A minibinder against a bacterial 2Fe-2S ferredoxin-type protein

The target was a bacterial 2Fe-2S ferredoxin-type domain-containing protein.

Target sequence: MVAMTFVQASGDRKTVQGLEGESVMQVARRHGLPGIVADCGGELSCATCHVMVDEQWLATMPVLSPDEEEMLECTAETPSASSRLACQLRLTPAHDGLVVHVPRSQK

Starting binder sequence: GRSILVERDGPSGFVRGRIEEKPDYLRFVVARFVGGRIVFKRRREAKSPRELVEKMEELMEEVERMPDVREVVEEAKRRAKAMQ

Structure prediction before any mutation:
Amino acid sequence: MVAMTFVQASGDRKTVQGLEGESVMQVARRHGLPGIVADCGGELSCATCHVMVDEQWLATMPVLSPDEEEMLECTAETPSASSRLACQLRLTPAHDGLVVHVPRSQK
Amino acid sequence: GRSILVERDGPSGFVRGRIEEKPDYLRFVVARFVGGRIVFKRRREAKSPRELVEKMEELMEEVERMPDVREVVEEAKRRAKAMQ
């Protein structure tokens, strides 16, 4: 079990339990968290699972692929250096305590 | 940099265009979403707003048969002209 926290644009925080190998998108959907839509279910053909990884956790994230980078160009909110697609982030034991921020909109 | 977003809802989904000001260039991306999935995407980069407008005019021909995409590109072009 890997604990992680979603910080909403409002500032509300919710800490939930994820499974090793589960994506951040899958954790969010399983717990019914608002603000992560994931229309494609993780097939990297939508831009509706945009999150911003907390600064302290950026170095633990996998290398940004060209395909993910192109998809981030299409997010509702302008991506930043901390932007990732939640479907591309898989939990490992090293991610216990992971914090991600949810943008205001995924539309 | 600055970012300009243009969106339009349509009968089959929506279209989003974004002009993003980078340190040394401008980038325009337009994408059509159906069911949340990207089914069409184009990118243009330019060194100036004038050059970007020229590239958007070329893009208008590519999207001649996509009125929803065309509308977004047209509005983005107006925004790029205002950046001059």

All structures and outcomes described here were predicted by computation, and none was measured in an experiment.

The first trial, R43H, replaced an arginine on the binder's fourth strand that formed a salt bridge with target E73. Taken on its own, the swap was predicted to disfavor binding, and the starting sequence remained the working design. The variant could not be placed reliably on the target. Histidine, shorter and mostly uncharged, was probably a poor partner for that acidic side chain.

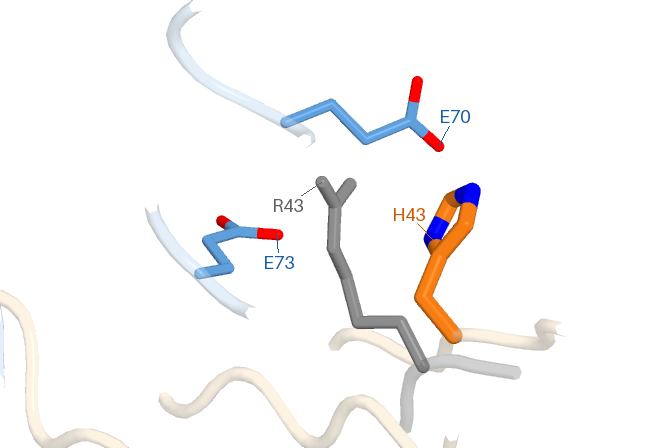
R43H near target E70 and E73, with the old side chain in gray, the new one in orange and target residues in blue. The close-ups each come from a single predicted structure, whose polar contacts are dashed; the discussion ignores those that don't recur across predictions.

Trial 2 made R18S on the second strand, where the arginine hydrogen-bonded to the backbone of target E73, T75 and A76. The variant performed worse in the model than the working design and was dropped. No dependable bound structure emerged, but serine was presumably too short to reach those backbone atoms.

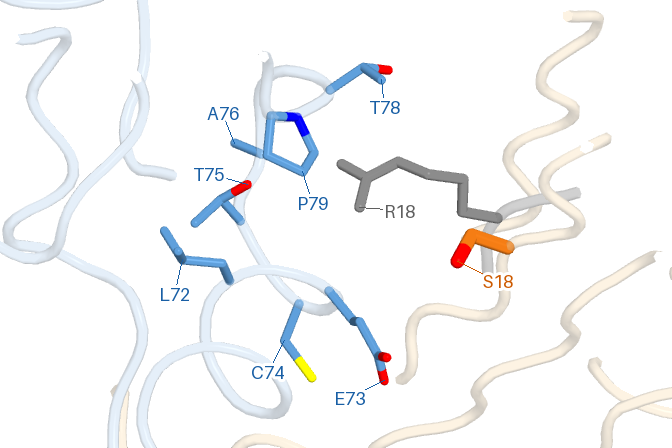
R18S beside target E73, T75 and A76.

Trial 3 exchanged the same backbone-binding arginine for tryptophan, R18W. Its predicted affinity trailed that of the working design, so the arginine stayed. The binding geometry was again uncertain. With both a small and a bulky replacement falling short, the site seemed to need arginine's flexible reach and hydrogen-bond donors.

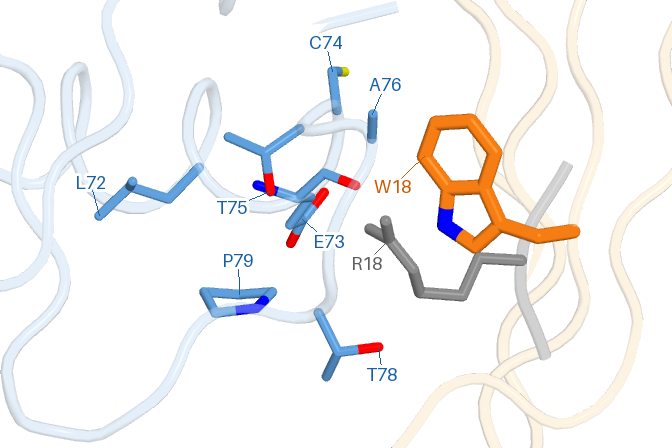
R18W beside target E73, T75 and A76.

In trial 4, R37L replaced a fourth-strand arginine that lay against target C40, paired with E43 and hydrogen-bonded to S45. The prediction amounted to a neutral change, which was not kept. Leucine rested against target D39 and C40 without the polar bonds. Either those bonds were worth little or the new packing made up for them.

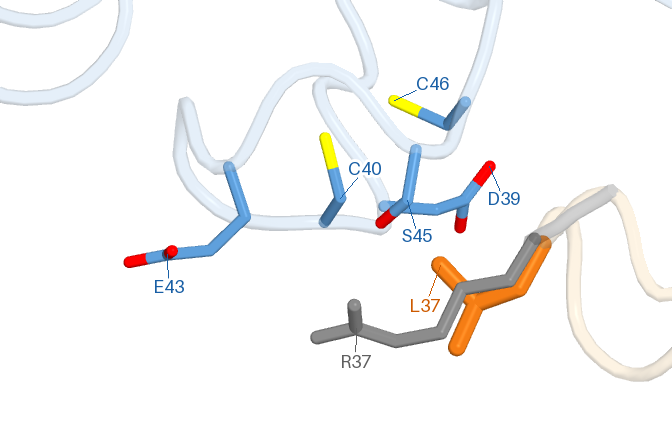
R37L among target D39, C40, E43 and S45.

Trial 5 tested I38S on the same strand. The isoleucine shared a backbone-to-backbone hydrogen bond with target S45 and nestled against M71 and C74. In short, binding was expected to worsen, and the swap was discarded. The model gave no trustworthy arrangement for the complex. Serine probably offered too little side chain to cover the patch around target M71.

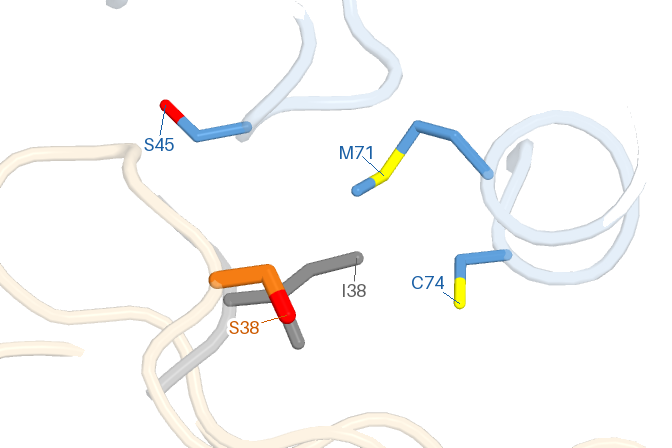
I38S near target S45, M71 and C74.

Trial 6 replaced that isoleucine with arginine, I38R. By itself, the swap appeared neutral for predicted binding and was not adopted. Arginine preserved the backbone bond to target S45 and the packing on M71, left C74, and formed a salt bridge with E70. Elsewhere, binder E20 met target T78, while binder V29 lost touch with target E73. Position 38 seemed to accept a charge if the side chain was long enough to pack.

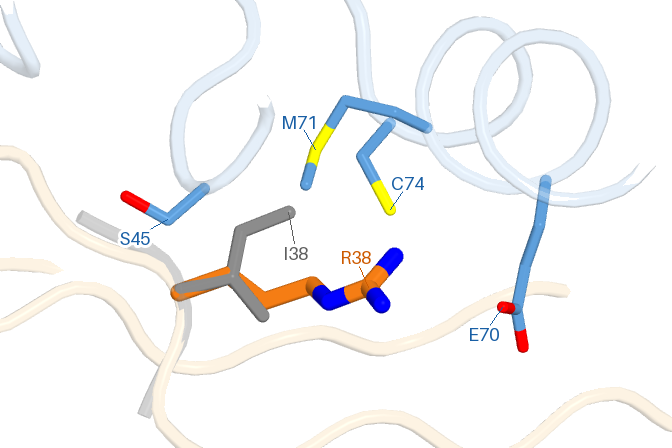
I38R with target S45, E70, M71 and C74.

Trial 7 was K41R. This fourth-strand lysine formed salt bridges with target E70 and E73, hydrogen-bonded to the E70 backbone and touched C74. In the model, the variant performed on par with the working design, which stood unchanged. Arginine retained only the contact with target C74, suggesting that the lysine's polar bonds contributed little net benefit.

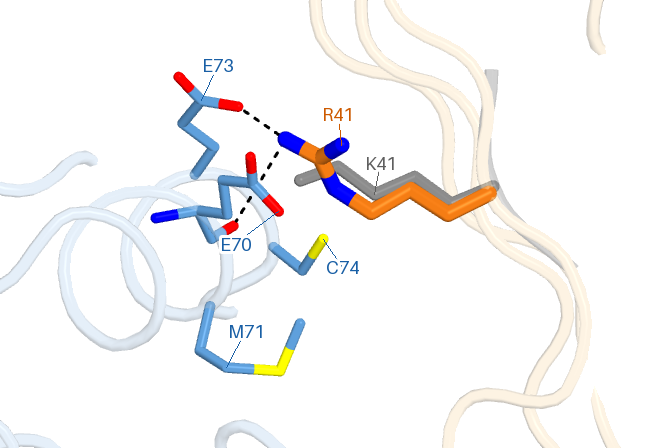
K41R facing target E70, E73 and C74.

Trial 8, E20R, reversed the charge of a second-strand glutamate that only grazed target T78. Its predicted affinity exceeded that of the working design, and the swap was carried forward. The arginine lay against target E73 and P79, forming a salt bridge with the former and a hydrogen bond to the backbone of the latter. Binder K22 also paired with target E73, and binder I38 gained packing on target S45. Meanwhile, binder R43 gave up its bridge to target E73, and binder K41 its bond to the target E70 backbone. The likely benefit was a long, positive side chain replacing a negative one beside an acidic surface.

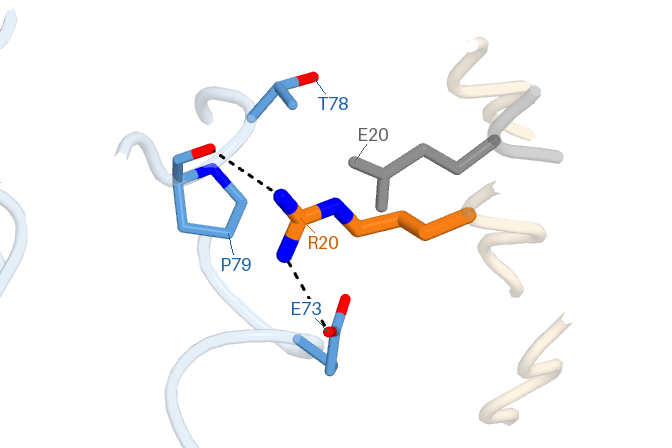
E20R with target E73, T78 and P79.

Trial 9 combined S3N/R16H/R43M on the first, second and fourth strands. Binder S3 touched and hydrogen-bonded to target T78, binder R16 bonded to the backbone of target C74 and lay along T75 and A76, and binder R43 now just brushed target E70. Overall, this was a predicted setback, and the set was dropped. Asparagine kept the serine's contacts, methionine rested on target E70, and histidine shifted to bond with the target E73 backbone and touch C74. Binder R18 lost its bond to target A76. Disturbed backbone recognition was a plausible cause, though no single swap could be blamed.

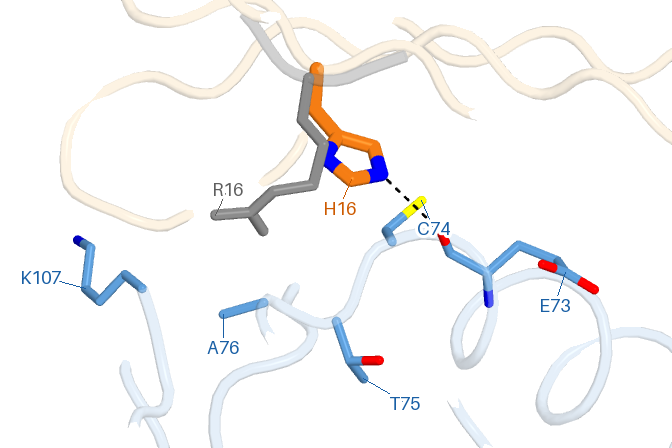
R16H near target E73, C74, T75 and A76.

Trial 10 placed M60I in the binder's first helix, at a position without lasting target contact. The short answer from the model was no likely change in binding, and methionine was retained. Isoleucine also stayed off the interface, where one hydrophobic residue could apparently stand in for another.

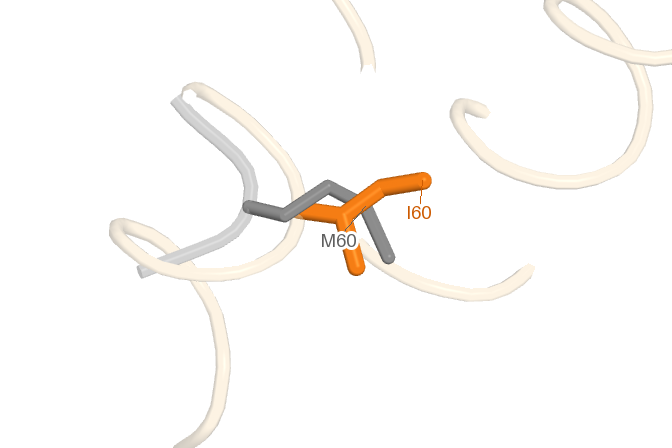
M60I, with no target residue near enough to draw.

Trial 11 joined S3A/S12G/M56L. Binder S3 touched and hydrogen-bonded to target T78, whereas binder S12, in a loop, and M56, in the first helix, had no persistent target partner. Taken together, the swaps were predicted to be neutral, and none was kept. Alanine still touched target T78, and the other two remained out of contact. The serine's hydrogen bond therefore looked dispensable.

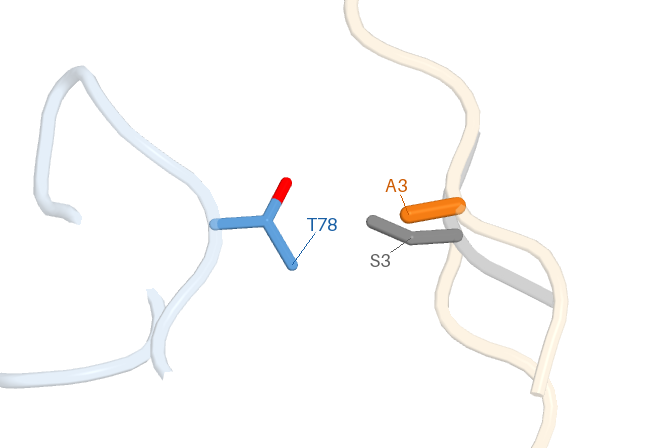
S3A next to target T78.

Trial 12 introduced R16E at the second-strand arginine that bonded to the backbone of target C74 and rested on T75 and A76. The variant performed far worse in the model than the working design and was rejected. No reliable complex was obtained. A glutamate side chain cannot donate a hydrogen bond to a backbone carbonyl, and this acidic target probably repelled it as well.

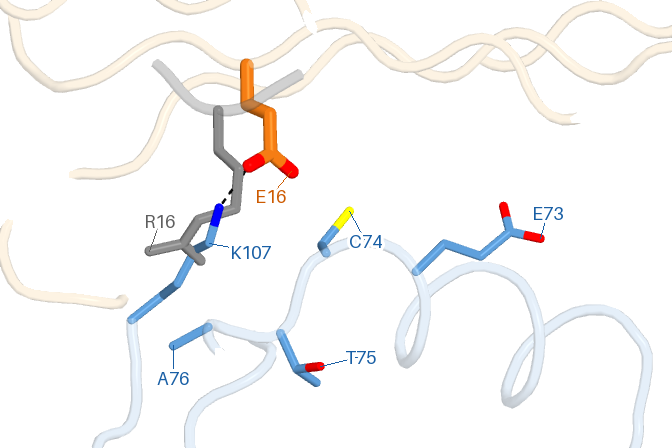
R16E near target C74, T75 and A76.

In trial 13, V29E replaced a third-strand valine that sat against target E73. The computed affinity fell below that of the working design, so valine stayed. The glutamate touched target E73 and C74, bringing its negative charge close to that of E73. Binder R43 gained a salt bridge to target E69, and binder I38 lost its packing on target S45. Repulsion between the neighboring carboxylates was the likeliest explanation.

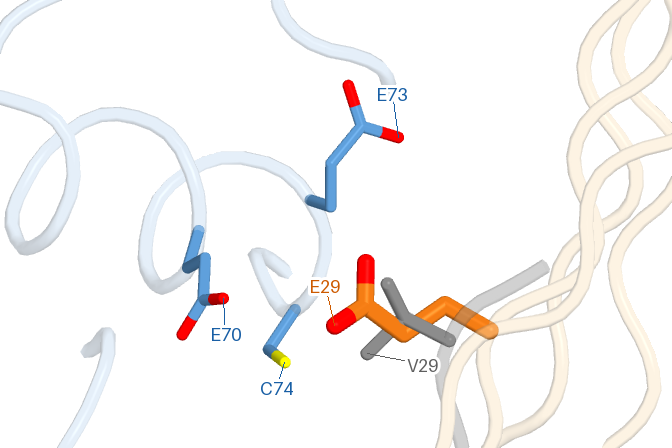
V29E facing target E70, E73 and C74.

Trial 14 made S12E, at a binder loop position that did not steadily engage the target. The predicted result was a neutral change, and it was not retained. The glutamate found no partner, although binder I38 again lost its packing on target S45. Added negative charge seemed harmless this far from the interface.

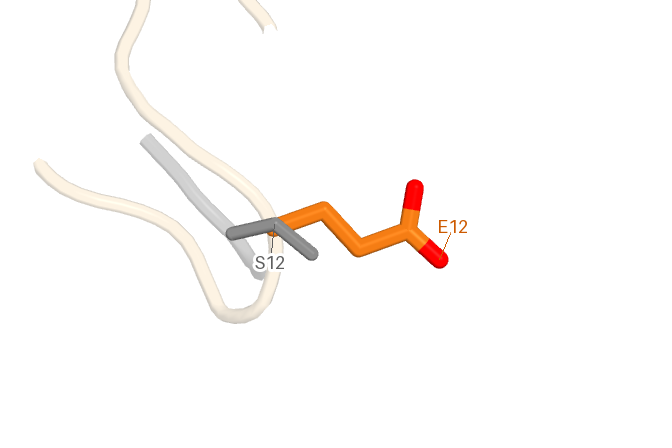
S12E, with no target residue close enough to show.

Trial 15 combined F14L/P67E/V73I, the first on the binder's second strand and the others in its second helix. None of these residues held a steady target contact in the working design. In brief, better binding was predicted, and all three swaps were carried forward. The new residues also stayed out of contact, but binder F33 now settled against target C74. An indirect adjustment of the fold was possible, though the contacts did not show which swap mattered or how.

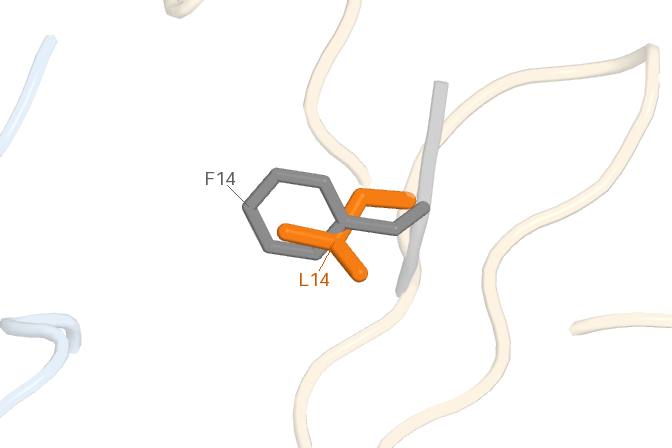
F14L, with no target residue within drawing range.

Trial 16 tested I38E, where the fourth-strand isoleucine held its backbone bond to target S45 and touched S45, M71 and C74. On its own, the swap was predicted to favor binding, and it entered the working design. Glutamate kept those contacts except the one with target C74, which binder R16 now packed against. Binder R18 gained packing on target E73 and a hydrogen bond to T78 while releasing the A76 backbone, and binder R37 lost its bond to target S45. Like isoleucine and arginine, glutamate reached target M71. Its advantage may have come from the rearranged arginines, since it made no salt bridge to the target itself.

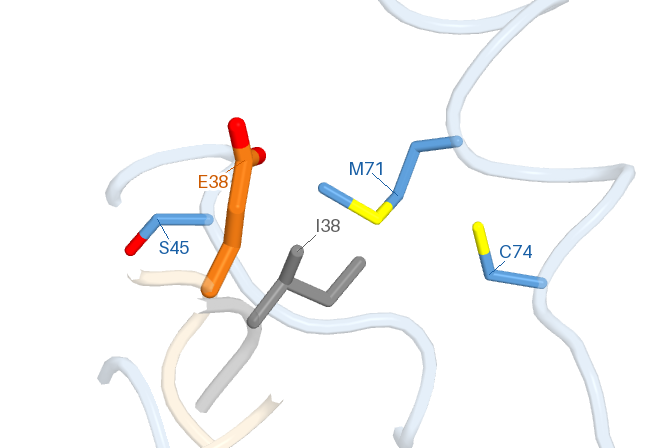
I38E with target S45, M71 and C74.

Trial 17 made R16E/R37A/K41R. Binder R16 bonded to the backbone of target C74 and lay along C74 to A76. Binder R37 bonded to the backbone of target D39 and C40, touched C40 and paired with E43, while binder K41 touched and paired with target E70. The variant was predicted to perform far worse than the working design and was discarded. Its placement on the target was uncertain. R16E alone had been similarly damaging and could account for the loss, whereas K41R had been neutral earlier and R37A was not tested separately.

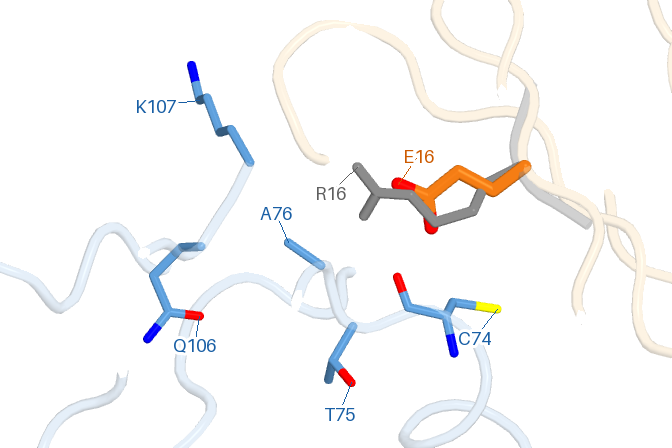
R16E, with the variant laid onto the earlier design's pose, near target C74, T75 and A76.

Trial 18 combined G10S/G35N/E38I. Of the binder's two loop glycines, G10 had no regular target contact and G35 skimmed target D39. Binder E38 bonded to the backbone of target S45 and touched S45 and M71. Predicted affinity trailed that of the working design, and the set was dropped. The loop positions gained no contacts. Isoleucine returned to target C74, the arginine contacts largely reverted, and binder R27 lost a salt bridge to target E69. Undoing trial 16 probably explained the decline, although the glycine swaps may have contributed.

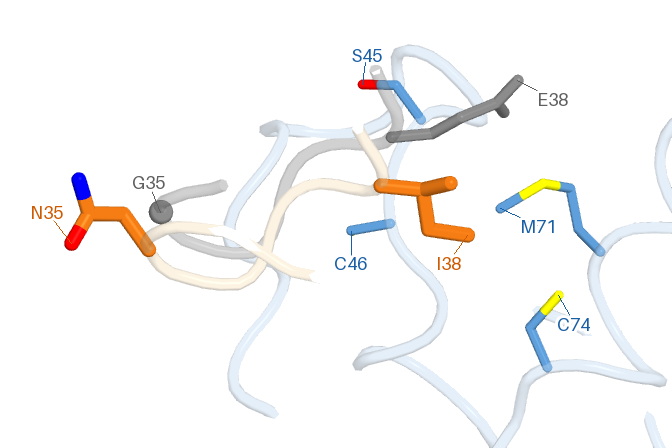
E38I and G35N, with target S45, C46, M71 and C74.

Trial 19, E45D, shortened a glutamate on the binder's fourth strand that had no stable target contact. The outcome was a predicted improvement, and the swap was kept. Aspartate made no steady contact either. Binder S3 lost its hydrogen bond to target T78, binder R27 its salt bridge to target E73, and binder E38 its packing on target S45. These changes did not explain the gain.

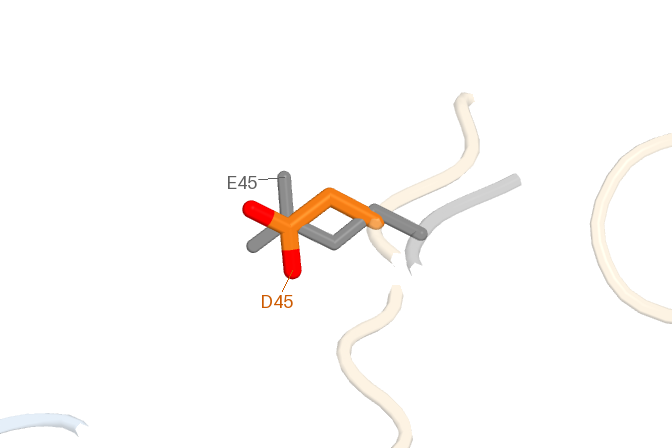
E45D, with no target residue near enough to appear.

The best design overall carried F14L/E20R/I38E/E45D/P67E/V73I. It was predicted to bind far better than the starting design, and its interface was modelled with confidence.

Final binder sequence: GRSILVERDGPSGLVRGRIREKPDYLRFVVARFVGGREVFKRRRDAKSPRELVEKMEELMEEVERMEDVREVIEEAKRRAKAMQ

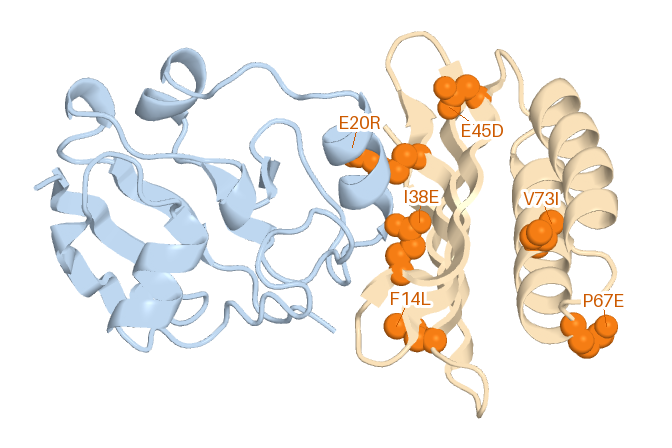
The whole final complex, with the target in pale blue, the binder in pale orange and the side chains that differ from the start as orange spheres.

The predictions favored a binder that presented long, positive side chains to the target's acidic helix and the loop after it. Binder R16, R18 and R20 were central, hydrogen-bonding to the target backbone at E73, C74, T75 and P79. Around them, binder K22, R27, K41 and R43 joined R20 in pairing with target E69, E70 and E73, while binder V29 and F33 supplied nonpolar packing. Binder position 38 held a backbone bond to target S45 and favored a side chain able to reach target M71, with glutamate the best of those tried. Binder positions 3, 37 and 41 tolerated alanine, leucine and arginine respectively, and some gains came from outside the interface without a clear cause. The predictions argued against negative charge at binder positions 16, 20 and 29, serine or tryptophan at 18, serine at 38 and histidine at 43.